# Nanobody changes at the interface with a DUF2283 domain-containing protein

The target is a bacterial DUF2283 domain-containing protein.

Target sequence: MRLSYHADTDSLYIHLVERPGTEAQEVAPGIVVDFDDSGKPVGIDIDHAQSVLDLTTLEAESLPLKVSTA

Starting nanobody, numbered sequentially along the chain: QVKLEESGGGLVQAGGSLRLSCAASERTPEIRTMAWFRQAPGAEREFVAVISWYEDSTYYADSVKGRFTISRDNAKVTVYLQMNNLKREDTAVYFCAVGIRHGLSYKEKNFAYWGQGTQVTVSS

Predicted complex (target, then binder):
């Protein structure tokens, strides 16, 4: 999962998987979910990110991460 | 409103190369992806390639992978399509398009602004 903040647009894009989408659905004002052809979510686009999110911190707990090479 | 102007089309022999350009009329935050589509006579318009404006991400149709390269120059507000090893099946009008959302897509409906198209003709 990859988070990309785009300052020029004040938007946060969350890449759930690294695949393109074919359908989009606005699930709330300024929050759009992208889906692939199978109906699986691939990304989330959050507009006005600084006004709706706390971007000064990021905490993740209990993620099933694999050890990667350094 | 974003206006798009394609250039670089023309007549080329099979096996040859062309480079298409698409310049946007203004720098705007609305530009989040840019793409190339094409339409052969009597066919539906089909996806060719898409590039993210703010990330290092691209996606290609299977029919052009390894032969075509999409690239961008953010300072010139321009996207390019380098087309190598051209085939007769690549003959089409090529359209530039702008997506206003950051996610890559290959569906026409996810693109808000379109150019007028430039003709590419591949001869034997």
């Amino acid at each position: 999962m990859r988070l990309s903040y785009h300052a020029d647009t004040d938007s946060l894009y969350i890449h759930l998987v690294e695949r393109p989408g074919t359908e989009a659905q606005e699930v709330a004002p300024g929050i759009v979910v992208d889906f692939d052809d199978s109906g699986k979510p691939v990304g989330i686009d959050i507009d006005h990110a600084q006004s709706v999110l706390d971007l000064t911190t990021l905490e993740a707990e209990s993620l099933p991460l694999k050890v990667s090479t350094a | 409103q974003v206006k798009l102007e394609e250039s670089g089309g023309g007549l080329v022999q099979a096996g040859g190369s062309l480079r298409l350009s698409c310049a946007a009329s203004e720098r705007t935050p609305e530009i989040r992806t840019m793409a190339w589509f094409r339409q052969a006579p009597g066919a539906e318009r089909e996806f060719v390639a898409v590039i993210s404006w703010y990330e290092d991400s691209t996606y290609y149709a299977d029919s052009v992978k390894g032969r075509f390269t999409i690239s961008r120059d953010n300072a010139k507000v321009t996207v390019y399509l380098q087309m190598n090893n051209l085939k007769r099946e690549d003959t089409a009008v090529y359209f530039c398009a702008v997506g206003i959302r950051h996610g890559l897509s290959y569906k026409e409906k996810n693109f808000a602004y379109w150019g007028q198209g430039t003709q590419v003709t591949v001869s034997s």

All structures and outcomes described here are predicted by a model, and none has been measured in an experiment.

## CDR1 and CDR2 against the target's N-terminal region

Step 1 changes P to S at position 29, in the binder's CDR1. By the model, the variant is about as likely to bind as the starting design. P29 only grazes the target's loop residues D8 and T9, and S29 grazes T9 alone, so there appears to be little contact to lose. Binder N110 gains packing against target E23, with no evident benefit. The starting design remains the template, the best design so far and the basis for the next change.

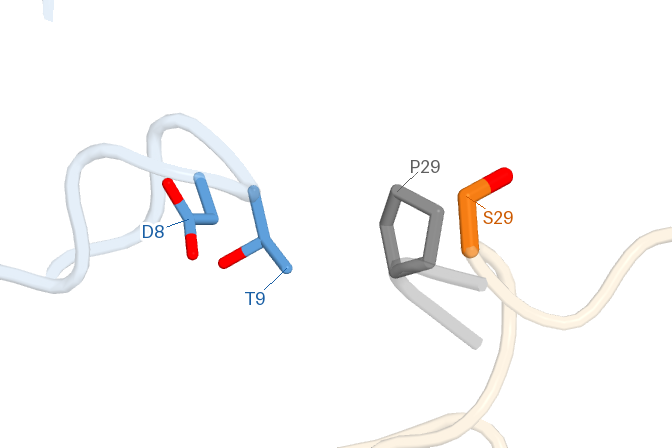
P to S at position 29 near target D8 and T9, with the old side chain in gray, the new one in orange and target residues in blue. In every panel, a dashed line is a polar contact in that particular model; the text counts only contacts that most of the models share.

Step 2 changes S to W at position 57, in CDR2, and the model rates the result more likely to bind. The small serine makes only a glancing contact with target R2, whereas tryptophan lies against Y13 and H15 on a target strand. Its broad indole ring probably helps by covering ring-shaped side chains that serine is too short to reach. W57 enters the template.

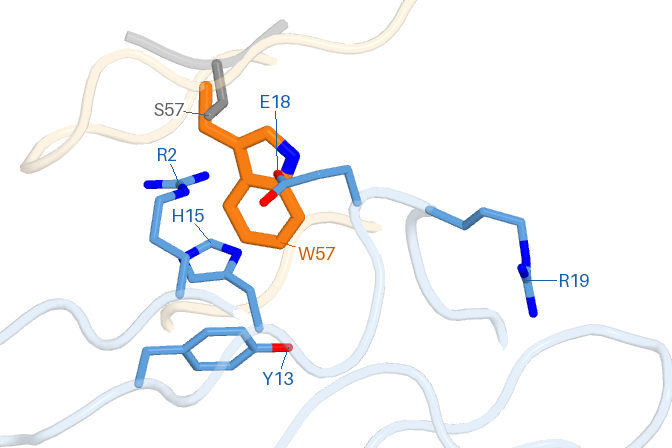
S to W at position 57, with target R2, Y13, H15, E18 and R19.

Step 3 repeats P to S at position 29, now alongside W57. The modelled likelihood of binding is again about the same. The proline brushes target T9 and the serine has no persistent contact, which suggests that this position is peripheral. The template keeps P29.

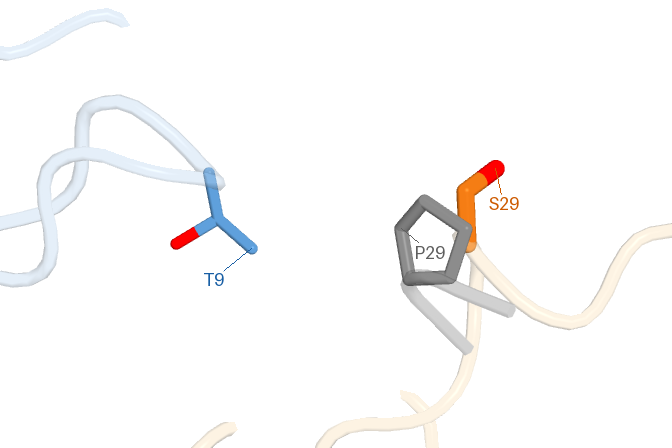
P to S at position 29, with target T9.

Step 4 changes E to Q at position 55, in CDR2. This variant is far less likely to bind, by the model, which cannot place it on the target with confidence. In the template, E55 forms a salt bridge with target R2, hydrogen-bonds to S4, H6 and H15, and rests against S4 and H6. Glutamine has nearly the same shape, but it lacks the charge and replaces an acceptor oxygen with a donor group. The inference is that this cluster of polar strand residues needs the carboxylate itself. E55 stays.

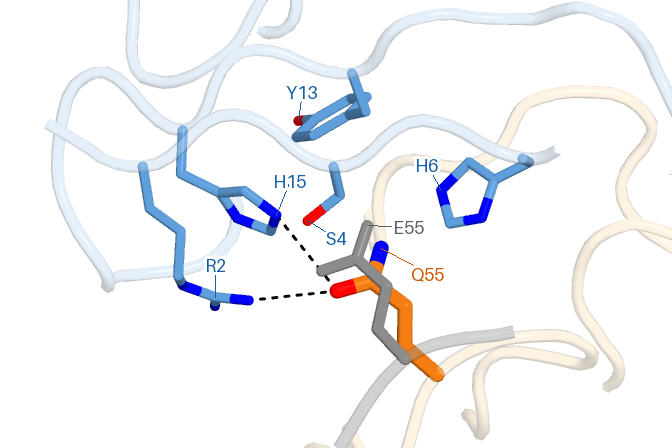
E to Q at position 55, with target R2, S4, H6, Y13 and H15.

Step 5 changes W to K at position 57, which makes binding less likely in the model. Lysine gives up the packing on target Y13 and H15. It forms a salt bridge with target E18 but also brings its positive charge close to target R2. The new ion pair apparently does not make up for the lost ring contact and the nearby like charge, and the template retains W57.

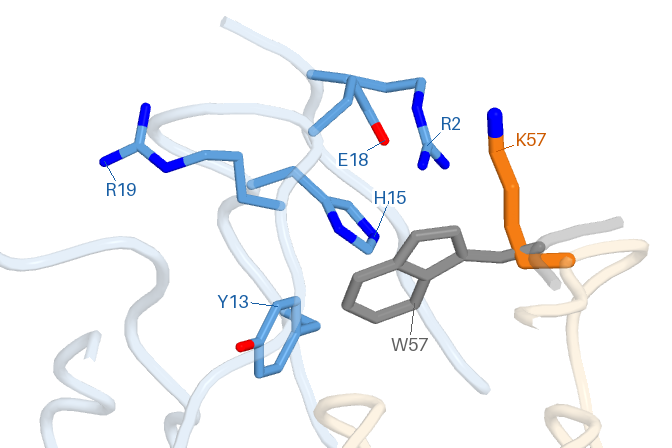
W to K at position 57, with target R2, Y13, H15, E18 and R19.

## CDR3 near target Y13 and D34

Step 6 changes G to R at position 103, in CDR3. The model finds the variant much less likely to bind and gives it no reliable placement. G103 sits in faint contact with target Y13 and D34. An arginine might be expected to pair with that aspartate, but a glycine this close to the target may leave too little room for a long side chain. The change is dropped.

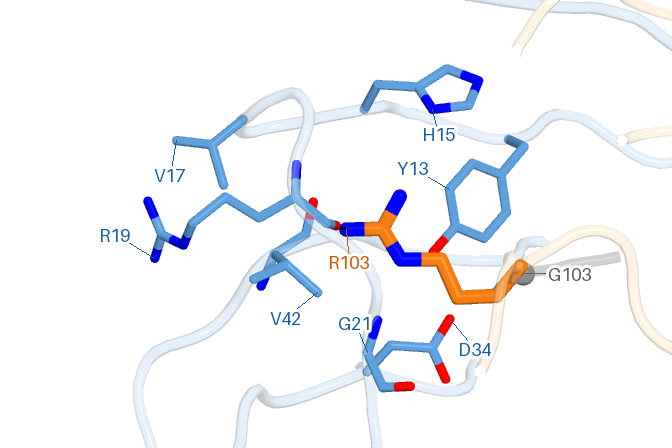
G to R at position 103, with target residues including Y13, G21 and D34.

Step 7 changes G to L at position 103. Here too, binding is far less likely by the model, and the position of the nanobody is uncertain. Leucine is uncharged and branched, so it shares little with arginine beyond being much larger than glycine. Crowding near target Y13 and D34 is therefore the simplest reading of both results. The template is unchanged.

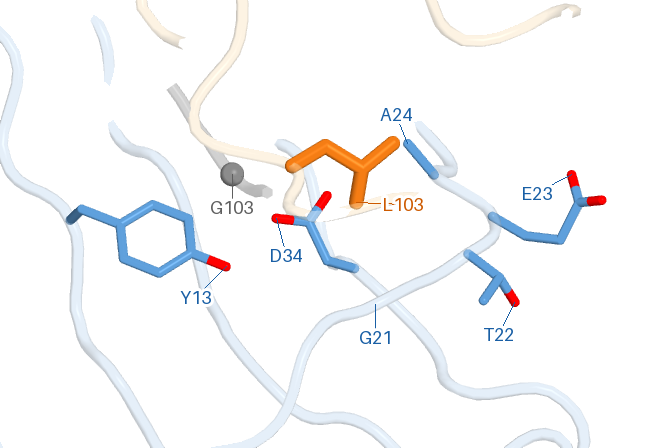
G to L at position 103, with target Y13, D34 and the stretch from G21 to A24.

Step 8 changes G to A at position 103, giving a design that the model considers more likely to bind. Alanine turns the faint contacts of glycine into packing against target D34. Elsewhere, binder K107 gains a salt bridge with target D37, while binder W57 loses its packing on Y13 and binder H102 loses its hydrogen bond to T9. A methyl group plausibly fills a space too small for leucine or arginine, and it may also steady the loop. A103 is carried forward.

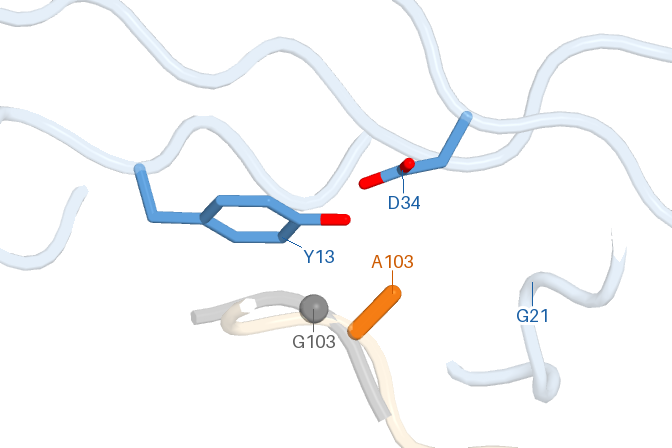
G to A at position 103, with target Y13, G21 and D34.

Step 9 changes R to I at position 101, in CDR3, and the predicted chance of binding holds roughly level. R101 lies against target A24 and forms a salt bridge with D34. Isoleucine loses that bridge but packs against both T22 and A24. In addition, binder W57 regains contact with target Y13, the backbone of binder A103 hydrogen-bonds to target D34, and binder S105 hydrogen-bonds to the backbone of target G21. These gains may offset the missing charge, so the salt bridge seems replaceable in this setting. The template keeps R101.

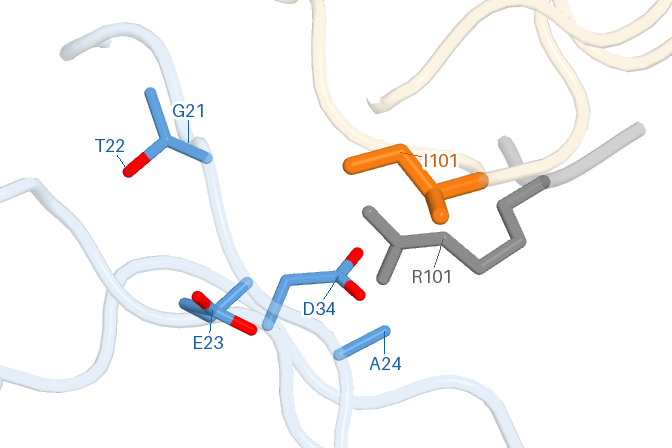
R to I at position 101, with target G21, T22, E23, A24 and D34.

Step 10 changes H to N at position 102, in CDR3. The resulting design is more likely to bind, according to the model. Histidine hydrogen-bonds to target H6 and S11 and packs against H6 and Y13. Asparagine preserves the packing but trades those hydrogen bonds for one to target D45, a strand residue. Its compact amide is a good donor to a carboxylate and may fit this site better than a ring does. N102 joins W57 and A103 in the template.

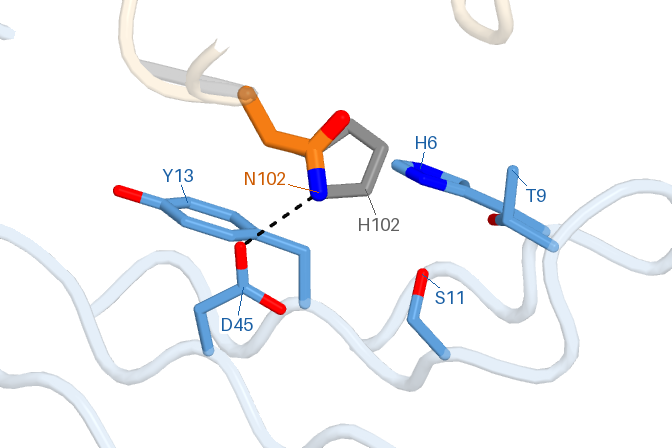
H to N at position 102, with target H6, T9, S11, Y13 and D45.

## Contacts with target T9, P20 and E23

Step 11 changes R to G at position 32, in CDR1. By the model, the variant is far less likely to bind, and no dependable arrangement of the complex emerges. R32 packs against the target's loop residue T9, a modest contact that does not by itself explain so large an effect. Removing the side chain may also loosen CDR1 or withdraw a positive charge from an acidic region of the target. R32 is retained.

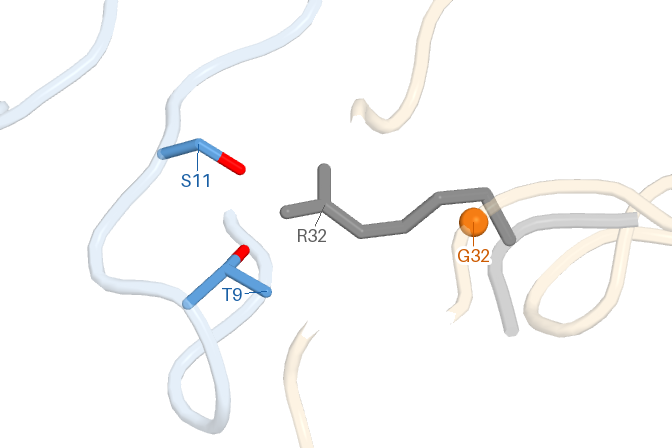
R to G at position 32, with target T9 and S11.

Step 12 changes Y to R at position 59, in CDR2, and the modelled likelihood of binding falls. Tyrosine rests on target P20, a common pairing of an aromatic ring with proline. Arginine contacts T22 instead, and the nanobody shifts on the target. Binder R32 gains a salt bridge with target D45, binder Y54 hydrogen-bonds to D8, and binder W57 packs against E18. However, Y54 loses its packing on target T9, and binder E55 loses both its hydrogen bond and its packing with S4. The tyrosine probably helps hold CDR2 in register, and it stays in the template.

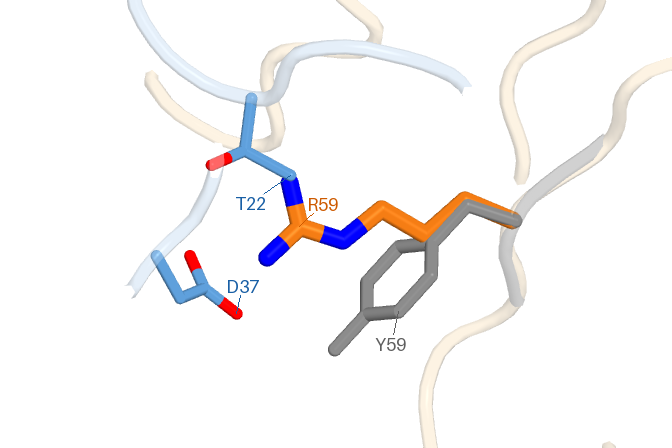
Y to R at position 59, with the old binder laid onto the new pose and target T22 and D37 drawn.

Step 13 changes K to V at position 109, in CDR3. The model sees about the same chance of binding as for the template. K109 forms a salt bridge with target E23, and valine makes no lasting contact. The ion pair seems to contribute little, as is common when water can compete for both charges. K109 remains.

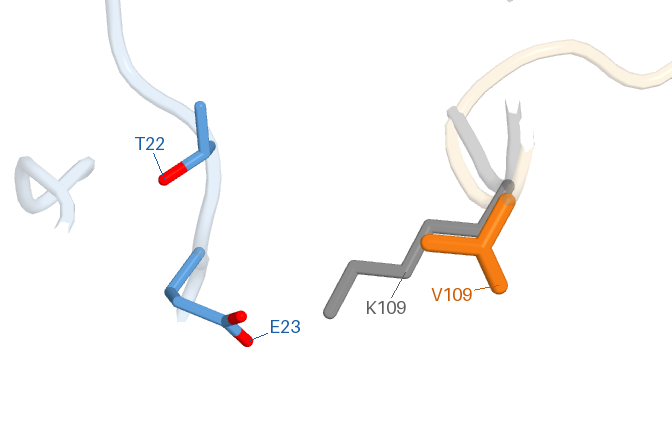
K to V at position 109, with target T22 and E23.

## CDR3 and CDR2 against the target's strands and acidic residues

Step 14 changes R to F at position 101, leaving the design much less likely to bind in the model. Phenylalanine packs against target A24 and V32 but cannot form the salt bridge with D34, and the nanobody moves. Binder R32 pairs with target D45, binder Y54 hydrogen-bonds to D8, and binder W57 contacts R19. Meanwhile, binder E55 loses its hydrogen bonds to target S4 and H6 and its packing on S4. Since isoleucine was tolerated on an earlier template, the lost charge is probably not the whole cause. The rigid ring may displace the binder enough to disturb CDR2. The change is not kept.

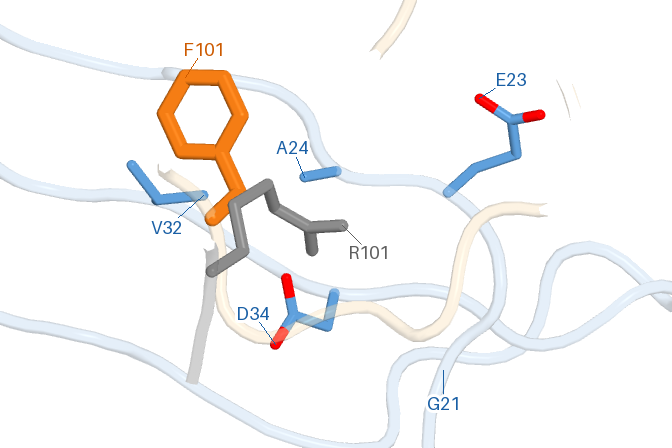
R to F at position 101, with target G21, E23, A24, V32 and D34.

Step 15 changes K to G at position 107, in CDR3. Binding becomes far less likely, by the model. K107 lies against target T22 and forms a salt bridge with D37, whereas glycine offers only a backbone-to-backbone hydrogen bond with T22. Binder W57 gains contact with target P20, and binder L104 gains packing on Y13 and a backbone hydrogen bond to D34. Binder R101, though, loses its salt bridge with D34, and binder N102 no longer packs against H6 and Y13. The lysine thus appears to support the seating of CDR3 as well as making its own contacts. K107 stays.

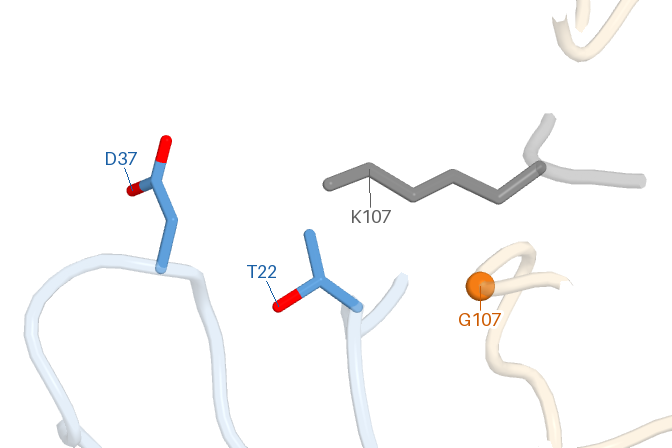
K to G at position 107, with target T22 and D37.

Step 16 changes N to G at position 102. The model judges this variant far less likely to bind and cannot settle on a placement for it. Glycine has no side chain to pack against target H6 and Y13 or to hydrogen-bond to D45. Both histidine and asparagine supply packing and polar bonds here, which suggests that the site needs to be filled. The template keeps N102.

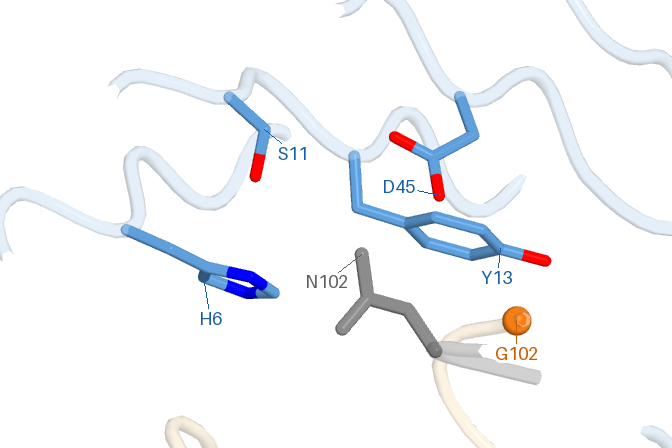
N to G at position 102, with the variant laid onto the earlier design's pose and target H6, S11, Y13 and D45 drawn.

Step 17 changes W to E at position 57, and the variant is less likely to bind by the model. Glutamate leaves target Y13 and H15, packs against R2 and forms a salt bridge with it, but lies close to the like-charged E18. This mirrors the lysine in step 5. With opposite target charges nearby, either sign meets both a partner and a repulsion, and neither side chain supplies the ring packing. W57 is retained.

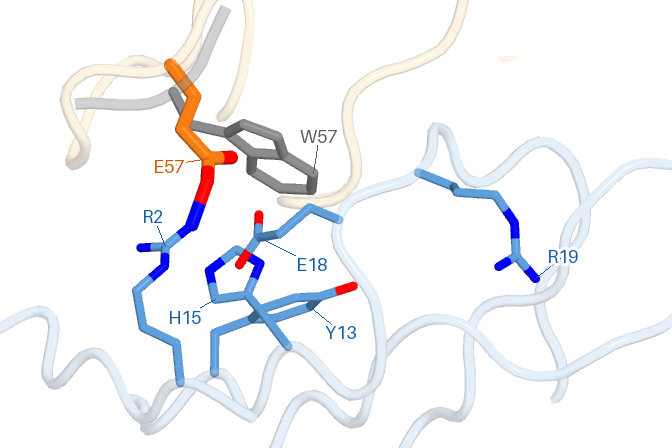
W to E at position 57, with target R2, Y13, H15, E18 and R19.

Step 18 changes R to N at position 101. In the model, the chance of binding drops sharply. Asparagine still touches target A24 but loses the salt bridge with D34. In CDR1, binder R27 and R32 gain salt bridges with target D8 and D45, respectively, and P29 packs against T9. Binder E55, however, loses its hydrogen bond to target S4 and its packing on S4 and H6. A short polar side chain seems to provide neither the charge of arginine nor the compensating packing of isoleucine. R101 remains.

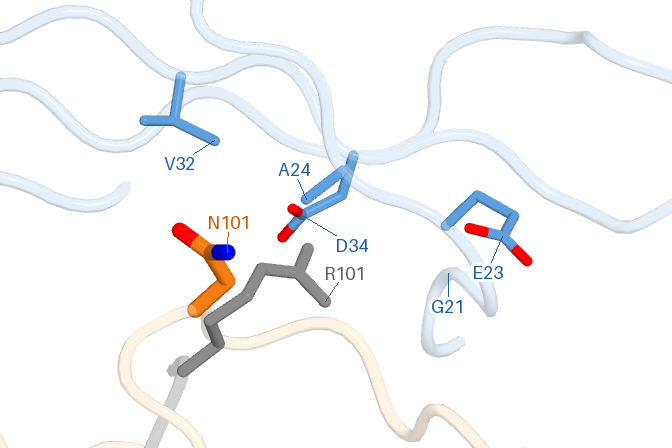
R to N at position 101, with target G21, E23, A24, V32 and D34.

## The complete interface

The best design is the template established in step 10. It carries S to W at position 57, H to N at position 102 and G to A at position 103. By the model, it is far more likely to bind than the starting nanobody, although its predicted interface is only moderately confident.

Final sequence: QVKLEESGGGLVQAGGSLRLSCAASERTPEIRTMAWFRQAPGAEREFVAVISWYEDWTYYADSVKGRFTISRDNAKVTVYLQMNNLKREDTAVYFCAVGIRNALSYKEKNFAYWGQGTQVTVSS

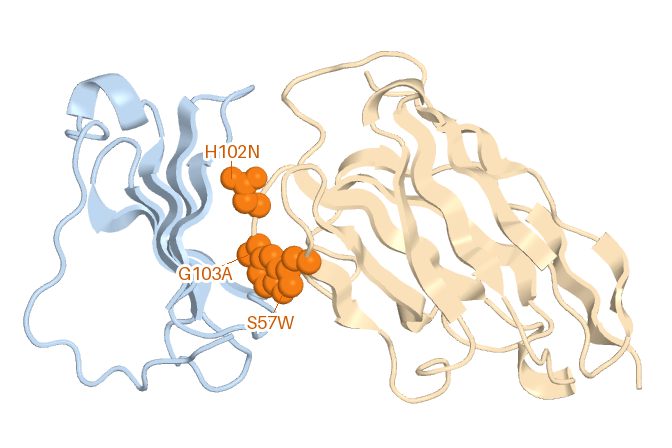
The whole final complex, with the target in pale blue, the binder in pale orange and the side chains that differ from the start as orange spheres.

In CDR2, the predictions favor a glutamate at binder position 55, facing target R2, S4, H6 and H15. They also favor aromatic side chains around it, with W57 on target Y13 and H15 and Y59 on P20. In CDR1, they favor keeping R32 against target T9.

In CDR3, the predictions favor a compact polar residue at position 102, where asparagine packs against target H6 and Y13 and reaches D45. Position 103 does best with alanine, which fits against target G21 and D34. Position 107 favors lysine over glycine, for contact with target T22 and D37. Position 101 is suited by arginine paired with target D34, with isoleucine a comparable option in the one setting tested. Positions 29 and 109 tolerate the substitutions tried.

The predictions argue against removing the charge at binder position 55, placing a charge at 57 or arginine at 59, and putting a large side chain at 103. They also disfavor phenylalanine or asparagine at 101 and glycine at 32, 102 or 107. New salt bridges alone are a poor guide for this target, since the modelled variants that gain them while loosening E55 or giving up the aromatic packing are less likely to bind.